The target is a MORN variant repeat protein from Beijerinckia.

Target sequence: MIETEADGTRRYLKDGQLHRLEGPAIEAPDGSTEWFFEGKRHREGGPAIEDASGLQEWFQNGELHREDGPAVIDPDGDLEWYQHGKRHRDDGPAIEYADGGKFWLRHGLLHREDGPAVERKEGENEFWLNDRQMLFEEWLDALGLTDDGRQALLDKLSGE

Starting binder: MSTEDAALLKKFARVLKRYGYGTSKAANQLAKRVNELLAEGESEAAKEAIREFLEEYEAPRTKEELMEKLGFDEERAERILELIR

Structure prediction before any mutation:
Amino acid sequence: MIETEADGTRRYLKDGQLHRLEGPAIEAPDGSTEWFFEGKRHREGGPAIEDASGLQEWFQNGELHREDGPAVIDPDGDLEWYQHGKRHRDDGPAIEYADGGKFWLRHGLLHREDGPAVERKEGENEFWLNDRQMLFEEWLDALGLTDDGRQALLDKLSGE
Amino acid sequence: MSTEDAALLKKFARVLKRYGYGTSKAANQLAKRVNELLAEGESEAAKEAIREFLEEYEAPRTKEELMEKLGFDEERAERILELIR
């Protein structure tokens, strides 16, 4: 079933739900598209949402999700990594703001074991483990490192 | 309005859509309208469009709600609220 709105937006429906296998289930006249499978935002191999501003968002089964890149690419340059609906990135910040702010998250929780989990364009960096903010020395102690590991991390963080 | 503040207001509108506030049509229209108004230098009209949307759909409008329901960090949540006051 295809329904056309007064503004020319096309909607593809199956059993009353937005649904289309080989194309977007919503097509707007300005070129914006949204992909749905059985009523949930979903697309394999590309963003499920692409709008005229340049926004791209990856969804699987209604949840933001992308394994090999950011799941949100904002037109202003902001990037966000998600897996299974939660902000997450193993090898870098899960949020990179275009203005320079960076936030490390694991499974939706602020967390970083090799540096501050919050780096700001201006202002102090913040140290977090599992959504608990800590003073630097408390953070360092909580990592449970060997003496050599602790010294190596201290050397890295001092910039040398 | 600074470039950073304009970008933040545009992002607020996109995030409201991401989390399902409003009808699909209304959320798309808000994001588009905010982009257009800010491109034309109509900052106060863009803020008003956002305020009207928030009230109509009972969308998040406190710092705690912007952080908990929309995922903004505290600094950005505070700035959004200052801009749309």

All the structures and binding effects described here are computed predictions, not measurements.

The first trial makes the substitutions K10H and E75D in the binder. K10, on helix 1, has no lasting contact with the target, while E75, on helix 5, forms a salt bridge with target R120. If we introduce the pair, what we see is looser predicted binding. H10 only grazes target S53, and D75 keeps the bridge to R120. Elsewhere, binder R14 loses its bridge to target D76, and binder R76 trades target D99 for D78. The cost may lie in these indirect shifts, though we cannot assign it to either substitution. The starting design remains the best so far.

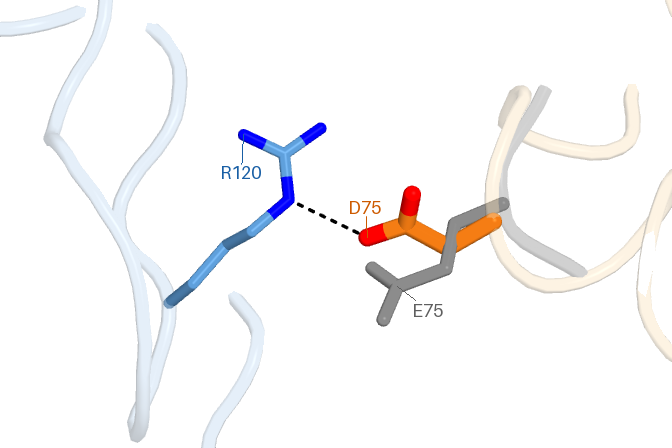
E75D beside target R120, with the old side chain in gray, the new one in orange and target residues in blue. In every panel, a dashed line is a polar contact in that particular model; the text follows the consensus of the predictions, so the two can differ.

The next trial is S24W, on binder helix 2, where the serine just brushes target E34. Carrying the tryptophan, the modelled complex appears about as stable as the starting one. W24 lies against target I26 and E34 and hydrogen-bonds to E34, and binder K32 picks up a salt bridge to target D30. There seems to be room for a large ring here, but the added contacts bring no clear return, and the substitution is not kept.

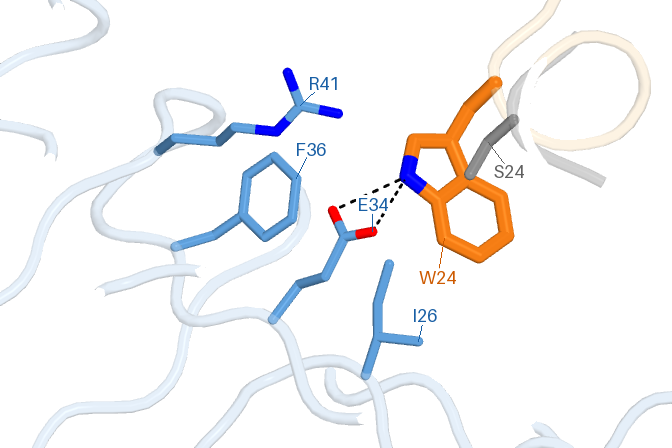
S24W with target I26, E34, F36 and R41.

K32L and L70A are tried together. Binder K32, on helix 2, makes only glancing contact with target D30, as does L70, on helix 4, with target R87. Per the model, the pair probably lowers affinity a great deal, and the binder can no longer be placed reliably on the target. Such marginal contacts do not explain so large a loss. One possibility is that L70 supports the binder's own fold next to the loop where G71 and D73 meet the target, but this trial does not separate the substitutions. Both are dropped.

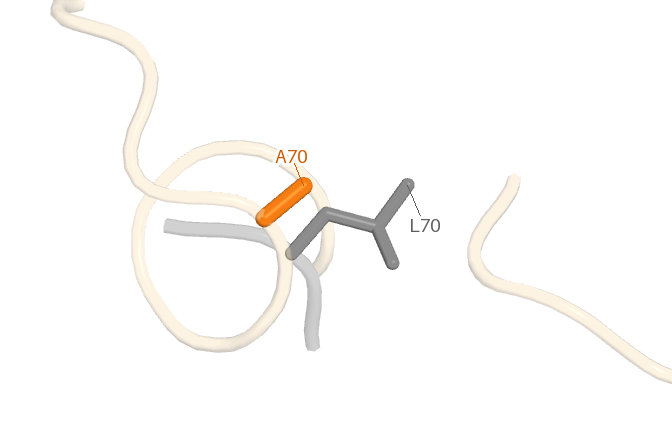
L70A, with no target residue near enough to be drawn.

Consider E4K on helix 1 with I50V on helix 3, at binder positions that have no steady contact with the target. Together they tend to improve predicted binding. K4 forms a salt bridge with target D99, while V50 stays out of the interface. Replacing a negative charge with a positive one plausibly suits this acidic surface, although an effect of V50 within the binder cannot be excluded. Both substitutions go forward in what is now the best design so far.

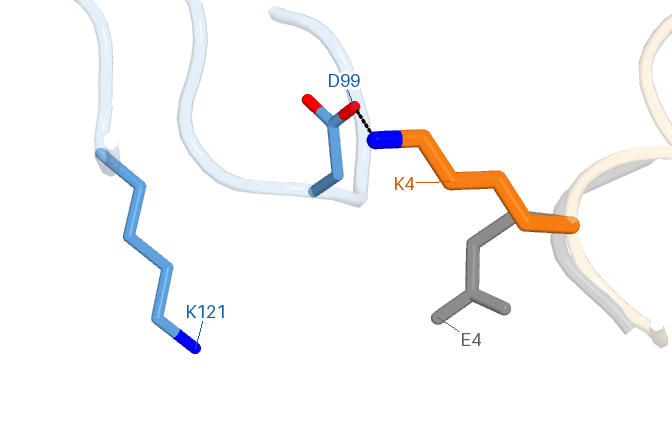
E4K with target D99 and K121.

R18S and R76W each replace a binder arginine. R18, on helix 1, bridges to target E57 and E80 and rests against L64 and V72, with the like charge of target R87 nearby. R76, on helix 5, lies against target Y97 and bridges to D99. Following these substitutions, the target is predicted to be bound far worse than by the best design so far, and no dependable binding arrangement emerges. Serine has neither the reach nor the charge of R18, and tryptophan cannot form a salt bridge. Either change could be responsible, and neither is kept.

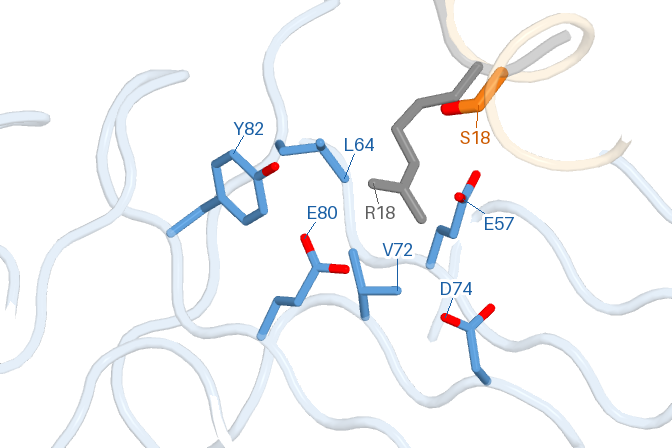
R18S laid onto the earlier design's pose, with target E57, L64, V72, D74, E80 and Y82.

K11E and R14P both fall on binder helix 1. K11 leans on target D74 and forms salt bridges with D74, D78 and E80, while R14 bridges to target D74 and D76 and touches P75. So here is how this variant fares: it is predicted to bind far worse, with no settled position on the target. Glutamate would put a negative charge into a cluster of carboxylates, and proline both removes a positive charge and tends to break a helix. Both are plausible causes, and the variant is discarded.

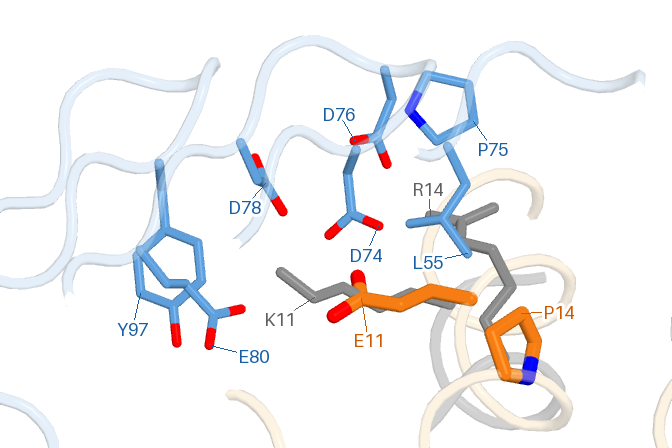
K11E and R14P laid onto the earlier design's pose, with target D74, P75, D76, D78 and E80.

Another trial combines R14I with R76S. Binder R14 is the partner of target D74, P75 and D76, and binder R76 that of target Y97 and D99. If we introduce both, we see much looser predicted binding, and the model cannot say with confidence where the binder sits. Isoleucine is far easier for a helix to accept than proline, but it offers nothing to the aspartates, and serine is probably too short to reach Y97. Losing salt bridges on both helices is a likely explanation, with the share of each unknown. The arginines stay.

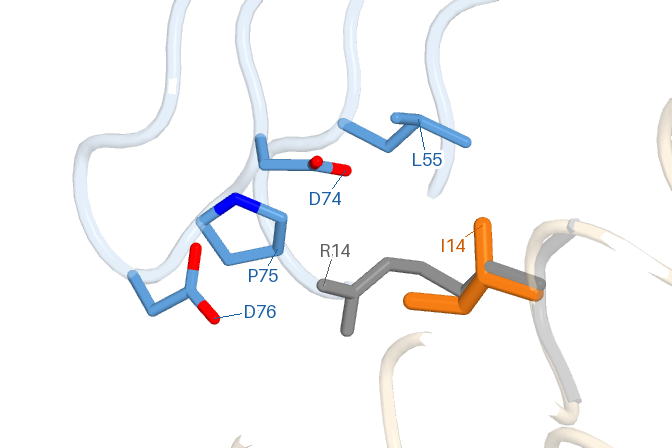
R14I laid onto the earlier design's pose, with target L55, D74, P75 and D76.

R18L is tried alone, at the binder arginine that pairs with target E57 and E80 and lies against L64 and V72. Carrying the leucine, the modelled complex appears far less stable than that of the best design so far, and its geometry becomes uncertain. Leucine might have suited the nonpolar part of this site, but it leaves the glutamates without a partner. Here the loss belongs to position 18 alone, which suggests that the site needs arginine's charged tip as well as its aliphatic stem. R18 is retained.

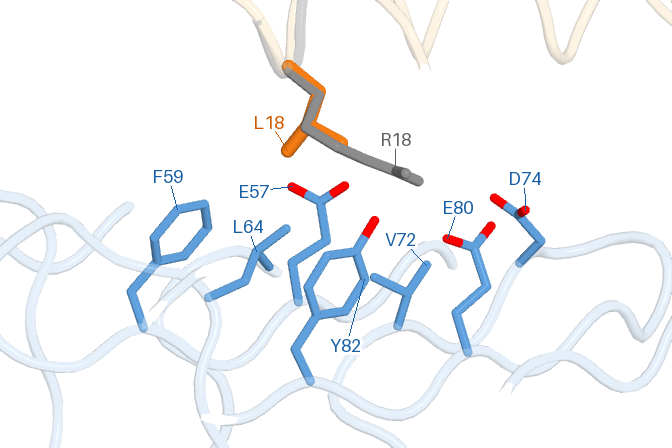
R18L laid onto the earlier design's pose, with target E57, F59, L64, V72 and E80.

Next come K4L and R14E. Binder K4 bridges to target D99, and binder R14 to target D74 and D76, alongside P75. Per the model, the pair probably lowers affinity sharply, leaving no trustworthy placement of the binder. Leucine gives up the charge at position 4, and glutamate at 14 would face aspartates that repel it. Proline, isoleucine and glutamate at 14 have now all accompanied large losses, which points to a need for the arginine, though each came with a second substitution. Neither change is carried on.

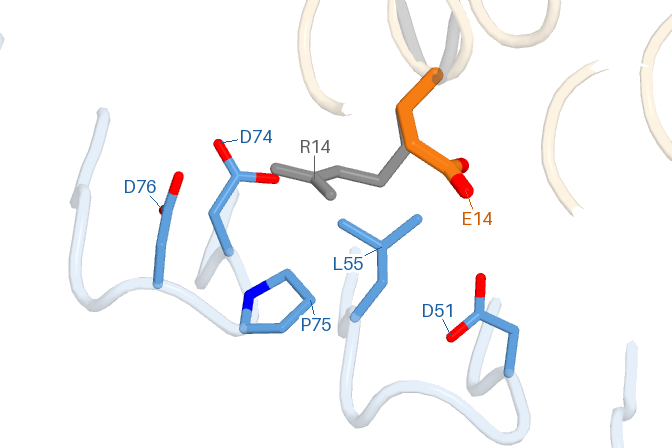
R14E laid onto the earlier design's pose, with target D51, L55, D74, P75 and D76.

Consider D73F, in the binder loop leading into helix 5, where the aspartate hydrogen-bonds to target Y97 and sits against F103. This substitution tends to improve predicted binding. F73 settles onto target I95, Y97, F103 and L110, a largely nonpolar patch on which an aromatic ring probably buries more surface, at less cost in desolvation, than a carboxylate. Binder R76 shifts from target D99 to D78. The bridges from binder K4 to target D99 and from binder R14 to target D76 also lapse, so the gain comes despite a net loss of salt bridges. With F73, this becomes the best design so far.

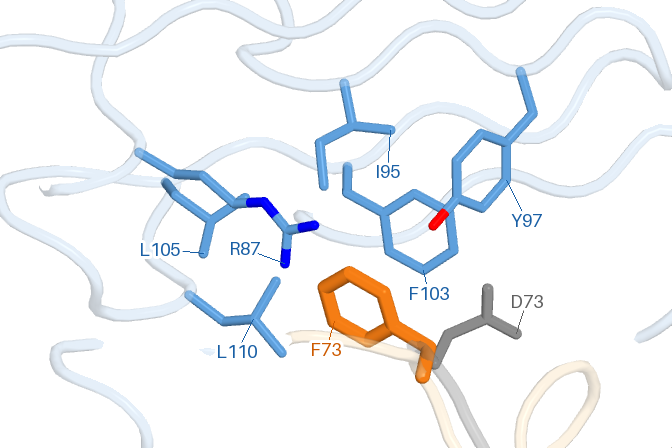
D73F with target R87, I95, Y97, F103, L105 and L110.

R76T changes only the binder arginine that now bridges to target D78 and rests on Y97. Following this substitution, the target is expected to be bound far worse than by the best design so far. T76 holds no steady contact, and binder K11 no longer lies snugly against target D74. Threonine appears too short to reach either of the arginine's partners, and its branched side chain is also less favorable in a helix. It is not adopted.

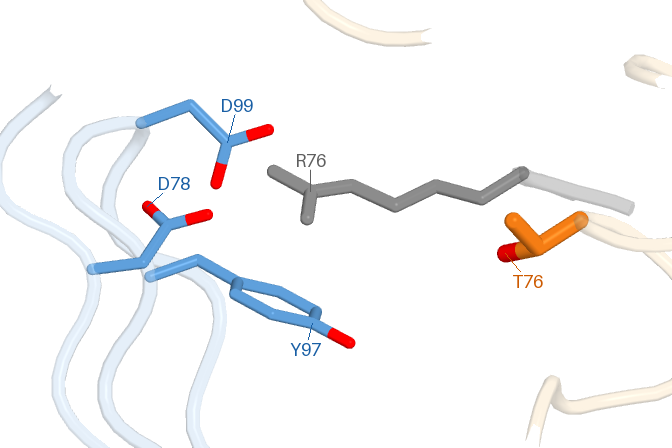
R76T with target D78, Y97 and D99.

F12L and K32D are made together. Binder F12, on helix 1, has no regular contact with the target, while K32 at this stage bridges to target D7. Here the variant is predicted to bind the target better. Neither L12 nor D32 makes a steady contact, so the new side chains do not directly explain the gain. Around them, binder K25 takes over the bridge to target D7, N28 hydrogen-bonds to target D51, and R14 regains target D76. Binder K11 loses its bridge to target D74, and R18 its contact with target V72. A small reseating of helices 1 and 2 may be responsible, with neither substitution singled out. Both join the best design so far.

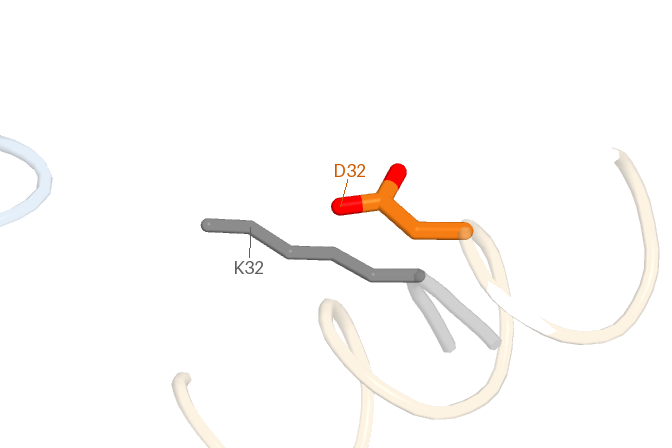
K32D, with the old binder laid onto the new pose and no target residue near enough to be drawn.

R76Q returns to the binder arginine that contacts target D78 and Y97. If we introduce glutamine, we see looser predicted binding. Q76 hydrogen-bonds to Y97 but cannot replace the bridge to D78. Binder F73 loses its contact with target Y97, and K25 its bridge to target D7. Binder K10 gains a bridge to target D76, and K11 exchanges close packing with target D74 for a salt bridge. Glutamine's reach may be why the loss is milder than with threonine, but it seems to cover Y97 less well than arginine, which stays.

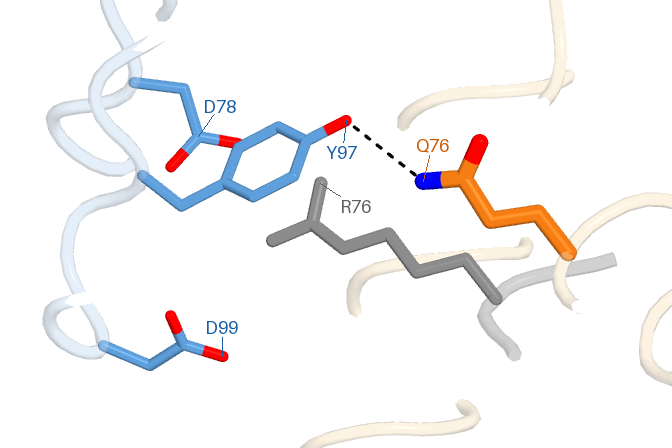
R76Q with target D78, Y97 and D99.

S24A is paired with R76E. Binder S24 now hydrogen-bonds to target E34, and R76 still engages target D78 and Y97. Carrying both substitutions, the modelled complex appears far less stable, and no convincing arrangement is found. Alanine removes the hydroxyl that serves E34, while glutamate would bring a negative charge close to target D78 and D99. The sensitivity of position 76 makes the charge reversal the likelier cause, though it is not tested alone. Both are set aside.

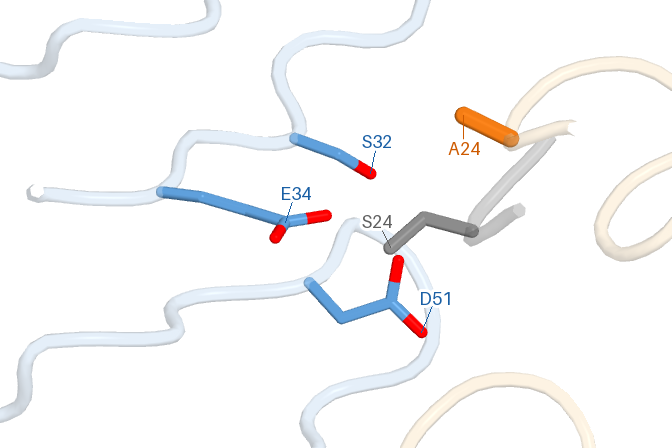
S24A laid onto the earlier design's pose, with target S32, E34 and D51.

R76Y puts an aromatic ring in place of the binder arginine that meets target D78 and Y97. Per the model, it probably leaves affinity about the same. Y76 lies against target Y97, D99 and F103 and hydrogen-bonds to D99. Binder K4 now touches target D99, A7 touches target D76, and K10 bridges to that same aspartate. Binder K17 moves away from the like charge of target R41, while K11 loses its packing with target D74 and N28 its hydrogen bond to target D51. A positive charge at 76 thus seems dispensable if the side chain is long enough to cover Y97 and engage a nearby carboxylate. With no clear gain, R76 is kept.

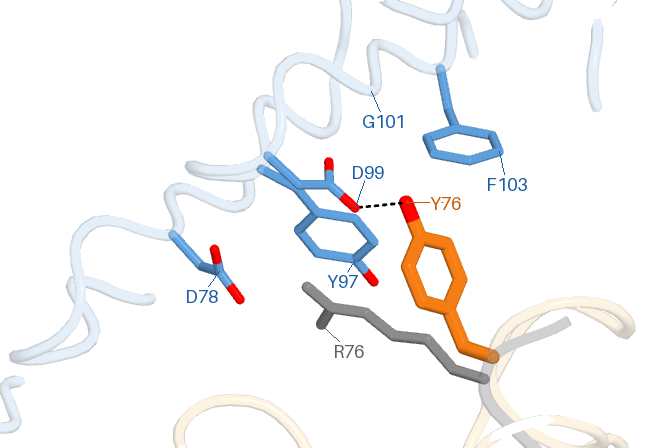
R76Y with target D78, Y97, D99, G101 and F103.

Consider S24Q with K25H, on binder helix 2, where S24 hydrogen-bonds to target E34 and K25 lies against target D7 in a salt bridge. The pair tends to worsen predicted binding. Q24 preserves the hydrogen bond, but H25 has no lasting contact. Binder N28 lets go of target D51, K11 loses its packing with target D74, and K17 draws away from target R41. Histidine is shorter than lysine and mostly neutral, so the lost bridge to D7 is a reasonable suspect, although Q24 may contribute. Neither is kept.

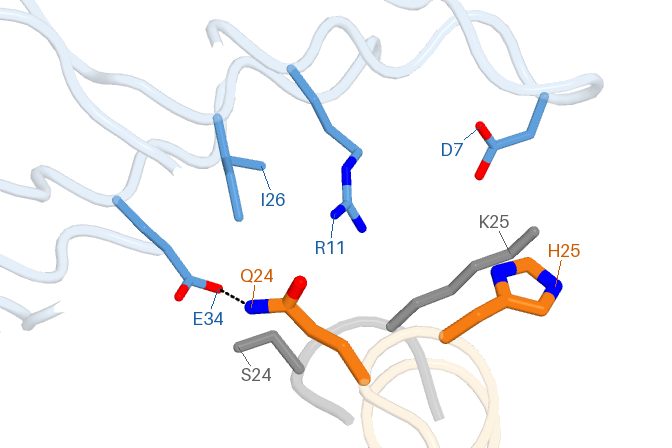
S24Q and K25H, with the old binder laid onto the new pose, near target D7, R11, I26 and E34.

The best design overall carries E4K, F12L, K32D, I50V and D73F. It is predicted to bind far better than the starting design, and its interface is modelled with confidence.

Final binder: MSTKDAALLKKLARVLKRYGYGTSKAANQLADRVNELLAEGESEAAKEAVREFLEEYEAPRTKEELMEKLGFFEERAERILELIR

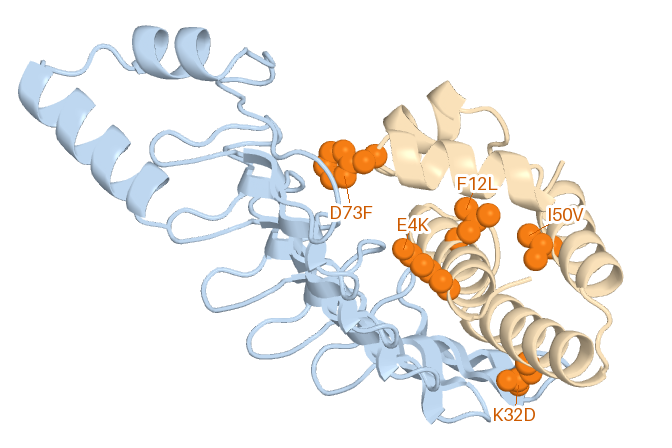
The whole final complex, with the target in pale blue, the binder in pale orange and the side chains that differ from the start as orange spheres.

Against this target, the predictions favor long, positive side chains along binder helix 1: K11 for target D78 and E80, R14 for D74 and D76, K17 for E34, and R18 for E57 and the neighboring L64. The evidence is firmest for R18, since K11 and R14 are changed only in combination and K17 is untested. They also favor an aromatic ring at binder position 73, over target I95, Y97, F103 and L105. Position 76 wants a long side chain that covers target Y97 and reaches an aspartate, with arginine and tyrosine doing about equally well.

Around these anchors, the favored design has polar contacts from binder S24 to target E34, K25 to D7, N28 to D51 and E75 to R120, along with a backbone hydrogen bond from binder G71 to target R87. Position 24 tolerates tryptophan without clear benefit. The predictions argue against leucine at 18 and threonine or glutamine at 76. Less directly, they argue against acidic residues at 11, 14 or 76, proline in helix 1, and giving up K25. Positions with little or no target contact also deserve care, because pairs of substitutions at such sites shift predicted binding in both directions.